Nanobody mutations against an Lrp family transcriptional regulator

The target is a DNA-binding Lrp family transcriptional regulator from Paracoccaceae, possibly a single domain of it: MNCVFIQLRCRPGRTYEVADAIYDREFASELYSTSGEYDLMLKVYIPEDEDIGRYINERILDIPHVDRSLTTLTFRAF

The starting nanobody, numbered sequentially like the target, is: QVQLQESGGGLVQAGGSLRLSCAASGSTSPFEYVGWYRQAPGKQREFVAISENGNPDYAGSVKGRFTISRDNAKNTVYLQMNSLEPEDTAVYYCNVYRNLEGYWGQGTQVTVSA

Predicted starting complex, target first:
């Protein structure tokens, strides 16, 4: 399993709706609201035989009110 | 720094055609994934078309009528919509994905009258 973090920027006033949609899809192991340029932080485990971009895009493409995403790869857990 | 601008929406009679454009600024590299989705009032967002590295796929409701394409030199994604029906009325959004970053446009309204 590859661990990645996904930050989402949501339309103003819509972050809670986006968070509910992510929660209902059950693909994120952790979900937080955050300050700064992005509104949500997701922790996601991706099977090693999956294309990371395709895996993520297929799961967030149909969530309304998302304006931008940024995926951060991880290499090593300590 | 990628910004998306959709255009080409409007009012059209059933059986007509429209071509939507989604111009991407701030990038000179091809996108890995480009796509279109739509949302009608009171309905859930619906997948319309995606192109992964030039390999297109379509929702069943639009297959044969809609064609996704792109011009990498202009950083622009297109959706050609033919044989439009009133059920195609929605706000259409483009989406692009590259280098672990996803971007969504603000949408363009398409209205198909009977």
């Amino acid at each position: 399993m590859n661990c990645v973090f996904i930050q989402l920027r949501c339309r103003p006033g819509r972050t809670y709706e986006v968070a509910d949609a992510i929660y209902d899809r059950e693909f994120a192991s952790e979900l937080y609201s955050t300050s700064g340029e992005y509104d949500l932080m997701l922790k996601v485990y991706i099977p090693e035989d999956e294309d990371i971009g395709r895996y993520i895009n297929e799961r967030i493409l149909d969530i309304p009110h998302v304006d931008r995403s940024l995926t951060t790869l991880t290499f090593r857990a300590f | 720094q990628v910004q998306l601008q959709e255009s080409g929406g409007g009012l059209v009679q059933a059986g007509g055609s429209l071509r939507l454009s989604c111009a991407a600024s701030g990038s000179t590299s091809p996108f890995e994934y480009v796509g279109w989705y739509r949302q009608a009032p009171g309905k859930q967002r619906e997948f319309v078309a995606i192109s992964e590295n030039g390999n297109p796929d379509y929702a069943g409701s639009v297959k044969g009528r809609f064609t996704i394409s792109r011009d990498n030199a202009k950083n622009t994604v297109y959706l050609q919509m033919n044989s439009l029906e009133p059920e195609d009325t929605a706000v259409y959004y483009c989406n692009v994905y590259r280098n672990l970053e996803g971007y969504w446009g603000q949408g363009t309204q398409v209205t198909v009258s009977a």

All structures and binding outcomes here are computed predictions, not measurements.

1. The first design makes the mutation Tyr97→Lys in the nanobody's CDR3, and the predicted effect is strongly negative. In the starting design, our incumbent, the tyrosine lies against Gly53 and Asn57 on a target helix. Lysine yields no reliable pose, perhaps because a flexible, charged chain cannot replace the flat ring.

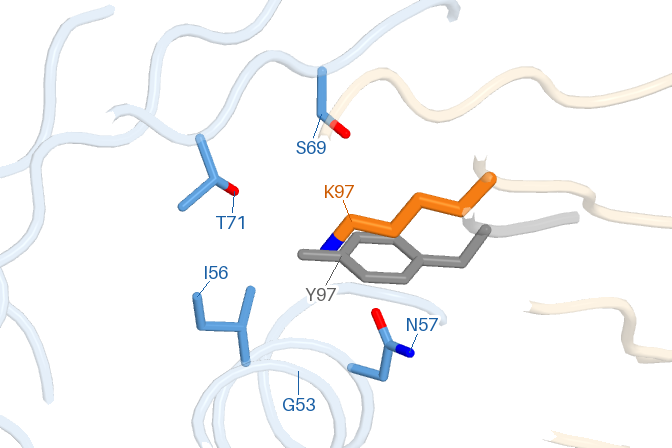
Tyr97→Lys near target Gly53 and Asn57, with the old side chain gray, the new one orange and target residues blue. The close-ups each come from a single predicted structure, whose polar contacts are dashed; only those that persist from model to model count as bonds in the text.

2. Pairing Tyr97→Ser with Gly102→Tyr, both in CDR3, also has a strongly negative predicted effect. The ring on the target helix is removed, and bulk is added where the glycine's backbone hydrogen-bonds to target Ser69. The complex becomes uncertain, and either mutation could be responsible.

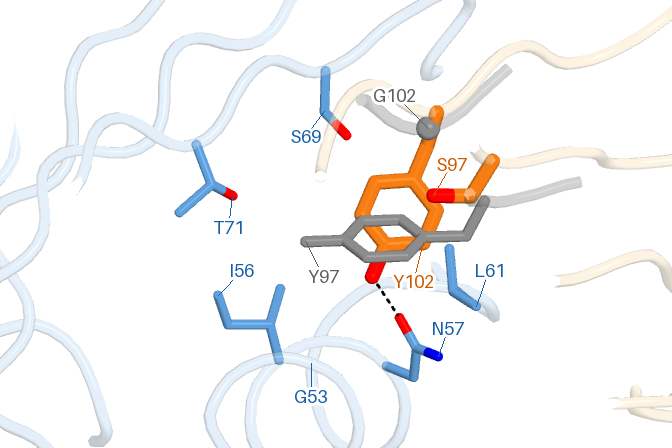
Tyr97→Ser and Gly102→Tyr, with target Gly53, Asn57 and Ser69.

3. For Asn95→Lys, at the base of CDR3, the predicted effect is sharply negative. Asparagine rests against target Leu61, whereas the lysine design finds no convincing placement. A long, charged side chain probably fits poorly beside that leucine.

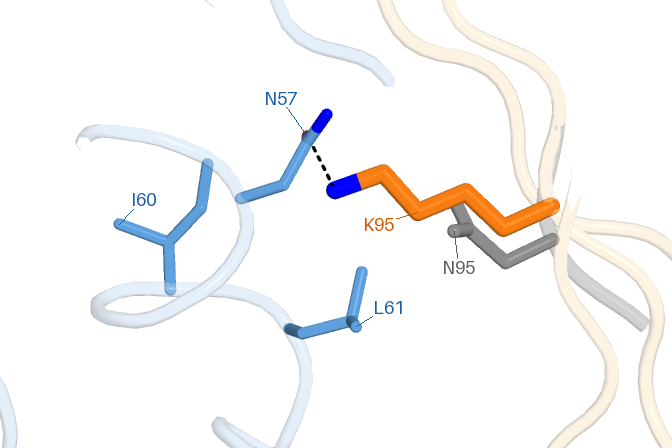
Asn95→Lys beside target Asn57, Ile60 and Leu61.

4. Gly102→Ser on its own gives a large negative predicted effect, with no dependable pose. The glycine pairs backbone to backbone with Ser69 on a target strand. I suspect that this close approach leaves no room for even a small side chain, or needs glycine's conformational freedom.

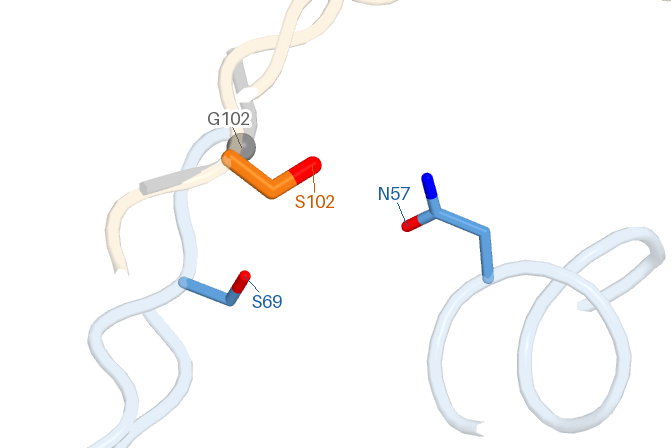
Gly102→Ser with target Asn57 and Ser69.

5. In CDR1, the predicted effect of Tyr33→Lys is negative. The tyrosine covers target Gly53 and Arg54, hydrogen-bonding to Asp51 and to the Arg54 backbone. With lysine the binding mode is unresolved; losing the ring and placing a positive charge near the arginine may both contribute.

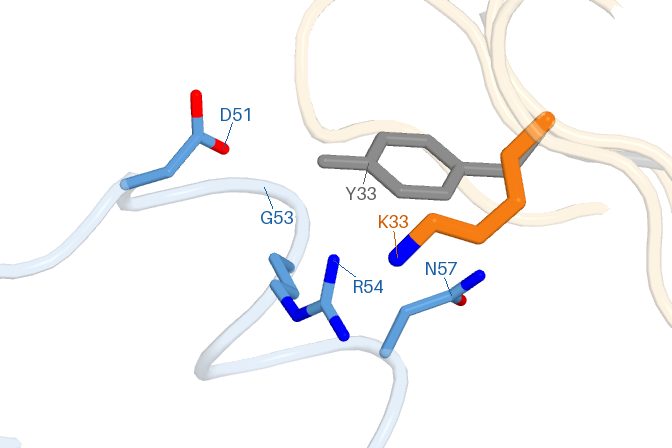
Tyr33→Lys laid onto the earlier design's pose, with target Asp51, Gly53 and Arg54.

6. Leu100→Gln, in CDR3, comes out strongly negative in its predicted effect. The leucine pairs its backbone with target Thr71 and nestles against Thr71 and Leu73. Glutamine could in principle keep the backbone bond, so the lack of a credible pose suggests that the hydrophobic contact matters.

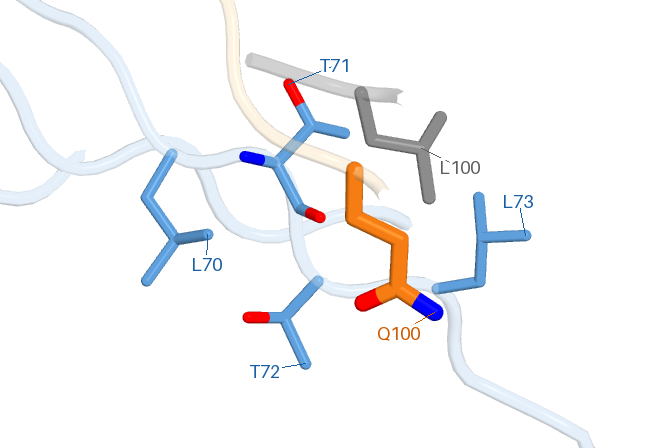
Leu100→Gln beside target Thr71 and Leu73.

7. With Leu100→Ile, the predicted effect is again strongly negative. Isoleucine is just as hydrophobic, yet no trustworthy pose replaces leucine's fit against target Thr71 and Leu73. Shape apparently counts too, since isoleucine branches closer to the backbone.

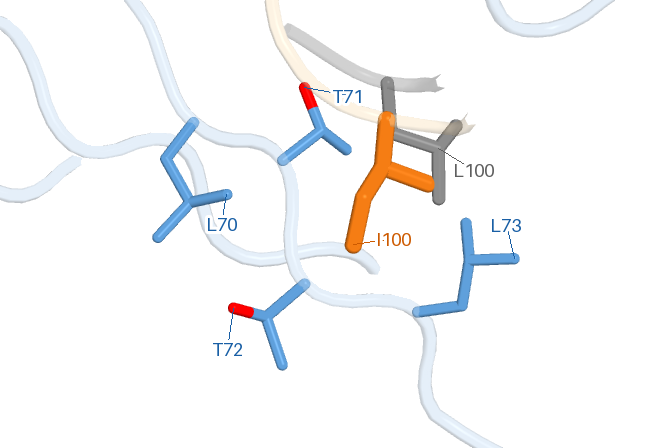
Leu100→Ile beside target Thr71 and Leu73.

8. Together, Leu100→Gly and Gly102→Ser have a heavily negative predicted effect, and the nanobody cannot be placed with confidence. The side chain touching target Thr71 and Leu73 is gone. Its cost cannot be separated out, because the serine opposite target Ser69 was already damaging alone.

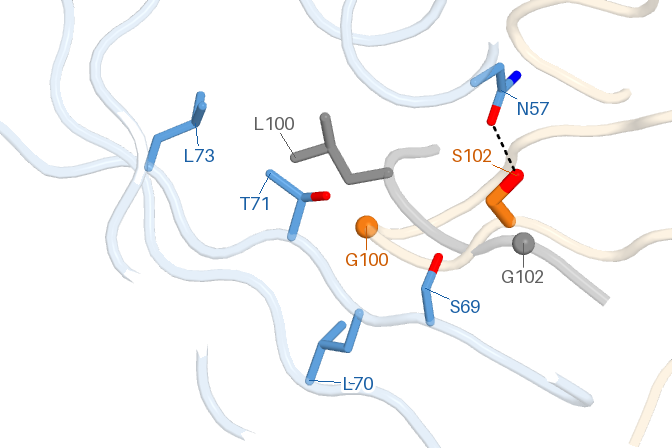
Leu100→Gly and Gly102→Ser, with target Ser69, Thr71 and Leu73.

9. Back in CDR1, Tyr33→Trp has a positive predicted effect and gives a new incumbent. Tryptophan gives up tyrosine's hydrogen bonds and its contact with target Gly53, but stays on Arg54 and reaches Asn57 and Leu61. The nanobody's framework Tyr37 also picks up target Asp62. Broader coverage of the helix seems to outweigh the lost polar bonds.

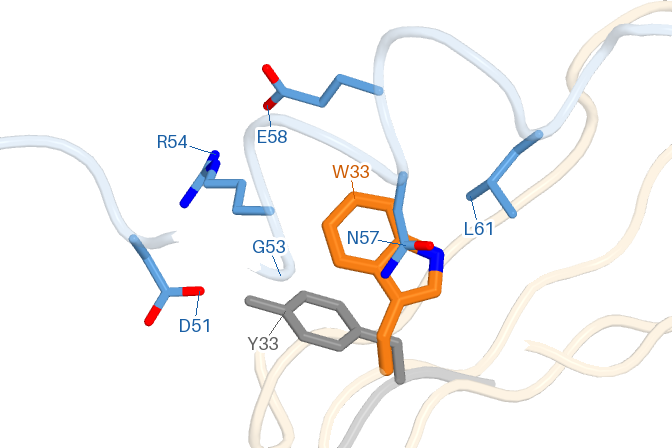
Tyr33→Trp with target Asp51, Gly53, Arg54, Asn57 and Leu61.

10. On the Trp33 background, the predicted effect of Tyr97→Thr is negative. Where tyrosine meets target Gly53 and Asn57, threonine makes no consistent contact. It is presumably too short to reach the helix.

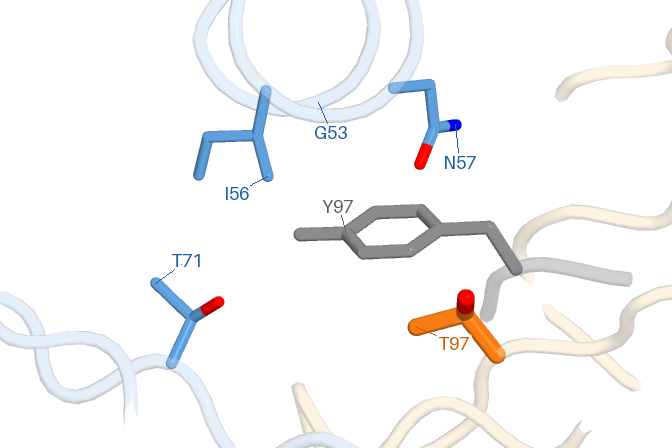
Tyr97→Thr near target Gly53 and Asn57.

11. Tyr97→Asp likewise has a negative predicted effect. Aspartate loses target Gly53 and only grazes Asn57. Positive, negative and small polar replacements have now all fallen short, which points to the value of the ring.

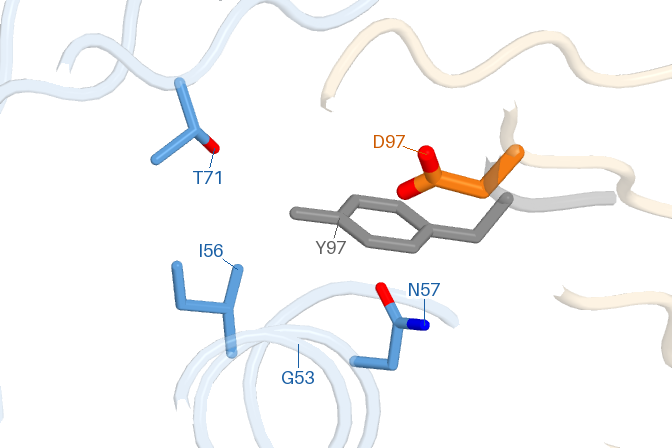
Tyr97→Asp near target Gly53 and Asn57.

12. The mutation Gly102→Asp brings a strongly negative predicted effect. No reliable pose remains to show whether the backbone bonds to target Ser69 survive. As with serine, the likely trouble is having a side chain here at all, possibly compounded by charge.

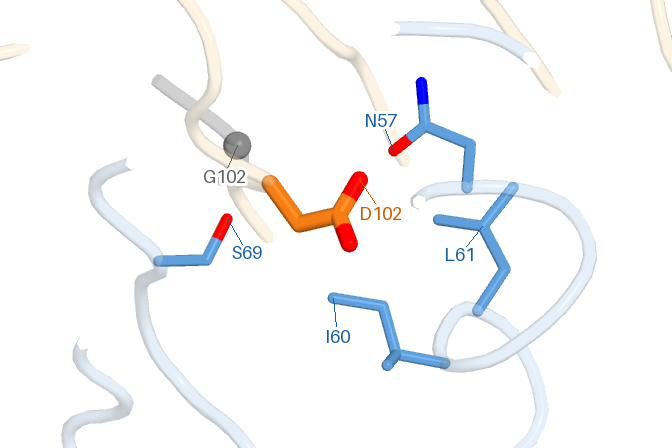
Gly102→Asp laid onto the earlier design's pose, with target Asn57, Leu61 and Ser69.

13. For Asn95→Ser the predicted effect is strongly positive, and this design, carrying Trp33 and Ser95, becomes the incumbent. Serine keeps asparagine's contact with target Leu61 and adds a hydrogen bond to its backbone. Elsewhere, the nanobody's Trp33 gains target Glu58 and its framework Trp104 bonds to the backbone of target Ile63, although Tyr97 leaves target Gly53. The smaller residue may let the surfaces settle closer, consistent with the result for lysine.

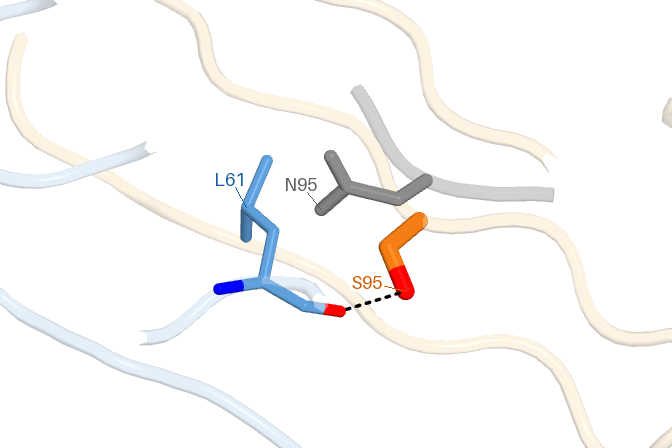
Asn95→Ser beside target Leu61.

14. Trp33→Phe is about neutral in its predicted effect, so the incumbent keeps tryptophan. Phenylalanine holds on to target Arg54 and Asn57, trading Glu58 and Leu61 for Gly53. Either aromatic ring appears to cover the helix adequately.

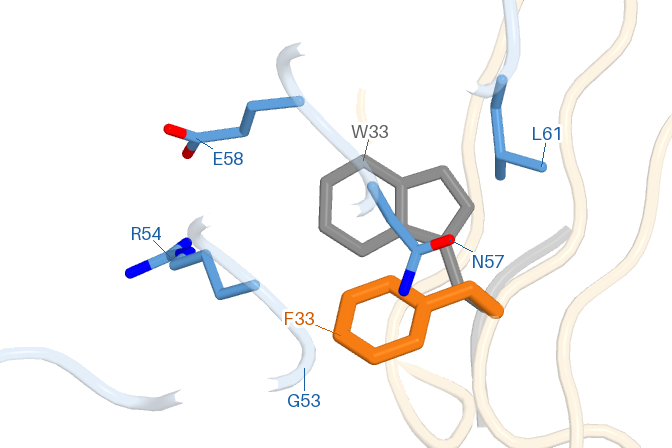
Trp33→Phe with target Gly53, Arg54, Asn57, Glu58 and Leu61.

15. Combining Glu52→Tyr in CDR2 with Tyr97→Phe gives a positive predicted effect, and both pass into the new incumbent. Tyr52 sacrifices glutamate's salt bridge to target Arg54 but still lies against that residue, adds contacts with Asp51 and Gly53, and hydrogen-bonds to Asp51. Phe97 stays on target Asn57, without the hydrogen bond that tyrosine makes to Thr71 in the previous incumbent. The added contacts are at position 52, but neither mutation is tested alone, so the gain belongs to the pair.

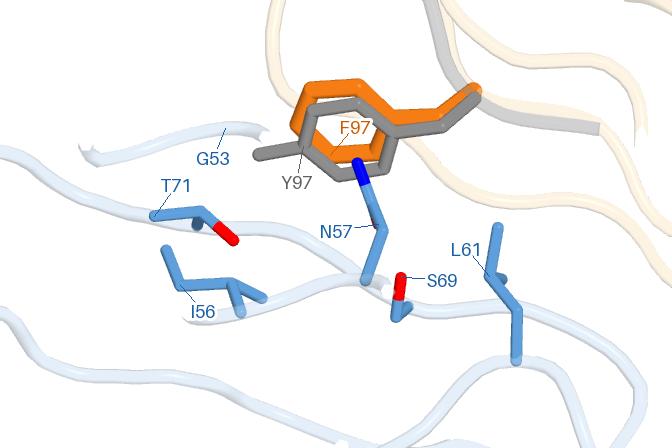
Tyr97→Phe with target Gly53, Asn57 and Thr71.

16. When Trp33→Leu is joined by Ile50→Gly in CDR2, the predicted effect is strongly negative. Of tryptophan's target partners, Arg54, Asn57, Glu58 and Leu61, leucine retains only Asn57. Gly50 loses isoleucine's faint touch on target Arg54, and the nanobody's Tyr52 slips off target Gly53. Thinner coverage of the helix is a plausible cause, though the two mutations cannot be disentangled.

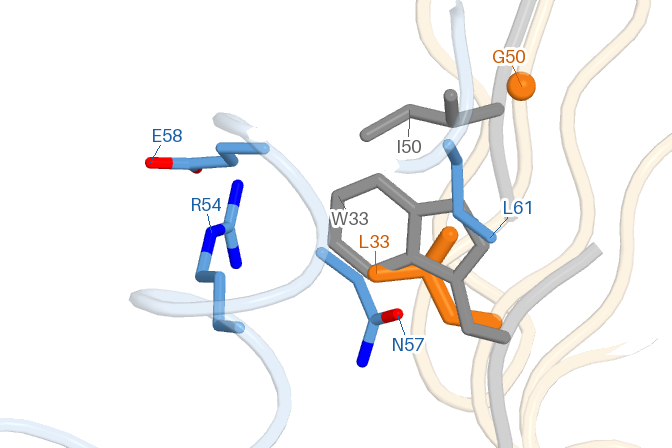
Trp33→Leu and Ile50→Gly, with target Arg54, Asn57, Glu58 and Leu61.

The best design overall is design 15, which carries Tyr33→Trp, Glu52→Tyr, Asn95→Ser and Tyr97→Phe. Its interface is modelled with confidence, and its predicted binding is far better than that of the start.

Its sequence is: QVQLQESGGGLVQAGGSLRLSCAASGSTSPFEWVGWYRQAPGKQREFVAISYNGNPDYAGSVKGRFTISRDNAKNTVYLQMNSLEPEDTAVYYCSVFRNLEGYWGQGTQVTVSA

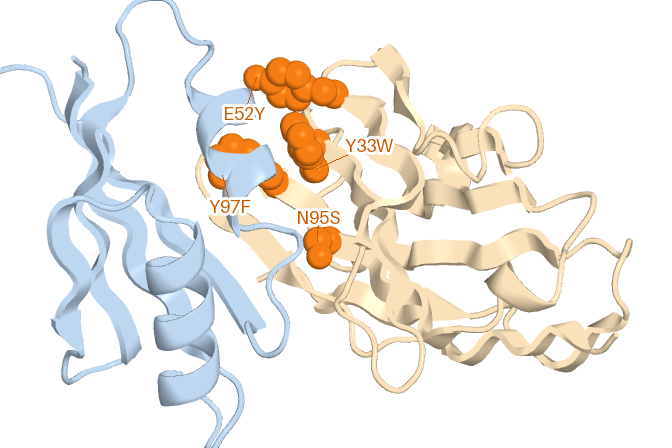
The final complex, with the target pale blue, the nanobody pale orange and side chains that differ from the start as orange spheres.

Along the target's strand, the predictions favor backbone pairing, with nanobody Leu100, Gly102 and Trp104 bonded to target Thr71, Ser69 and Asp67, respectively. They prefer glycine at 102 and leucine at 100, where even isoleucine is a poor substitute. Trp104 also contacts target Ile60, Leu61 and Val66, while nanobody Tyr37 and Arg45 meet target Asp62, but these framework positions remain untested.

On the target's helix, the predictions favor aromatic side chains: tryptophan or phenylalanine at nanobody position 33 over Arg54 and Asn57, and a ring at 97 against Asn57. Tyrosine at 52, reaching target Asp51, is favored in combination with Phe97. Position 95 does best with a small serine that bonds to the backbone of target Leu61. The modelled outcomes argue against lysine at 33, 95 or 97, short polar residues at 97, and adding a side chain at 102.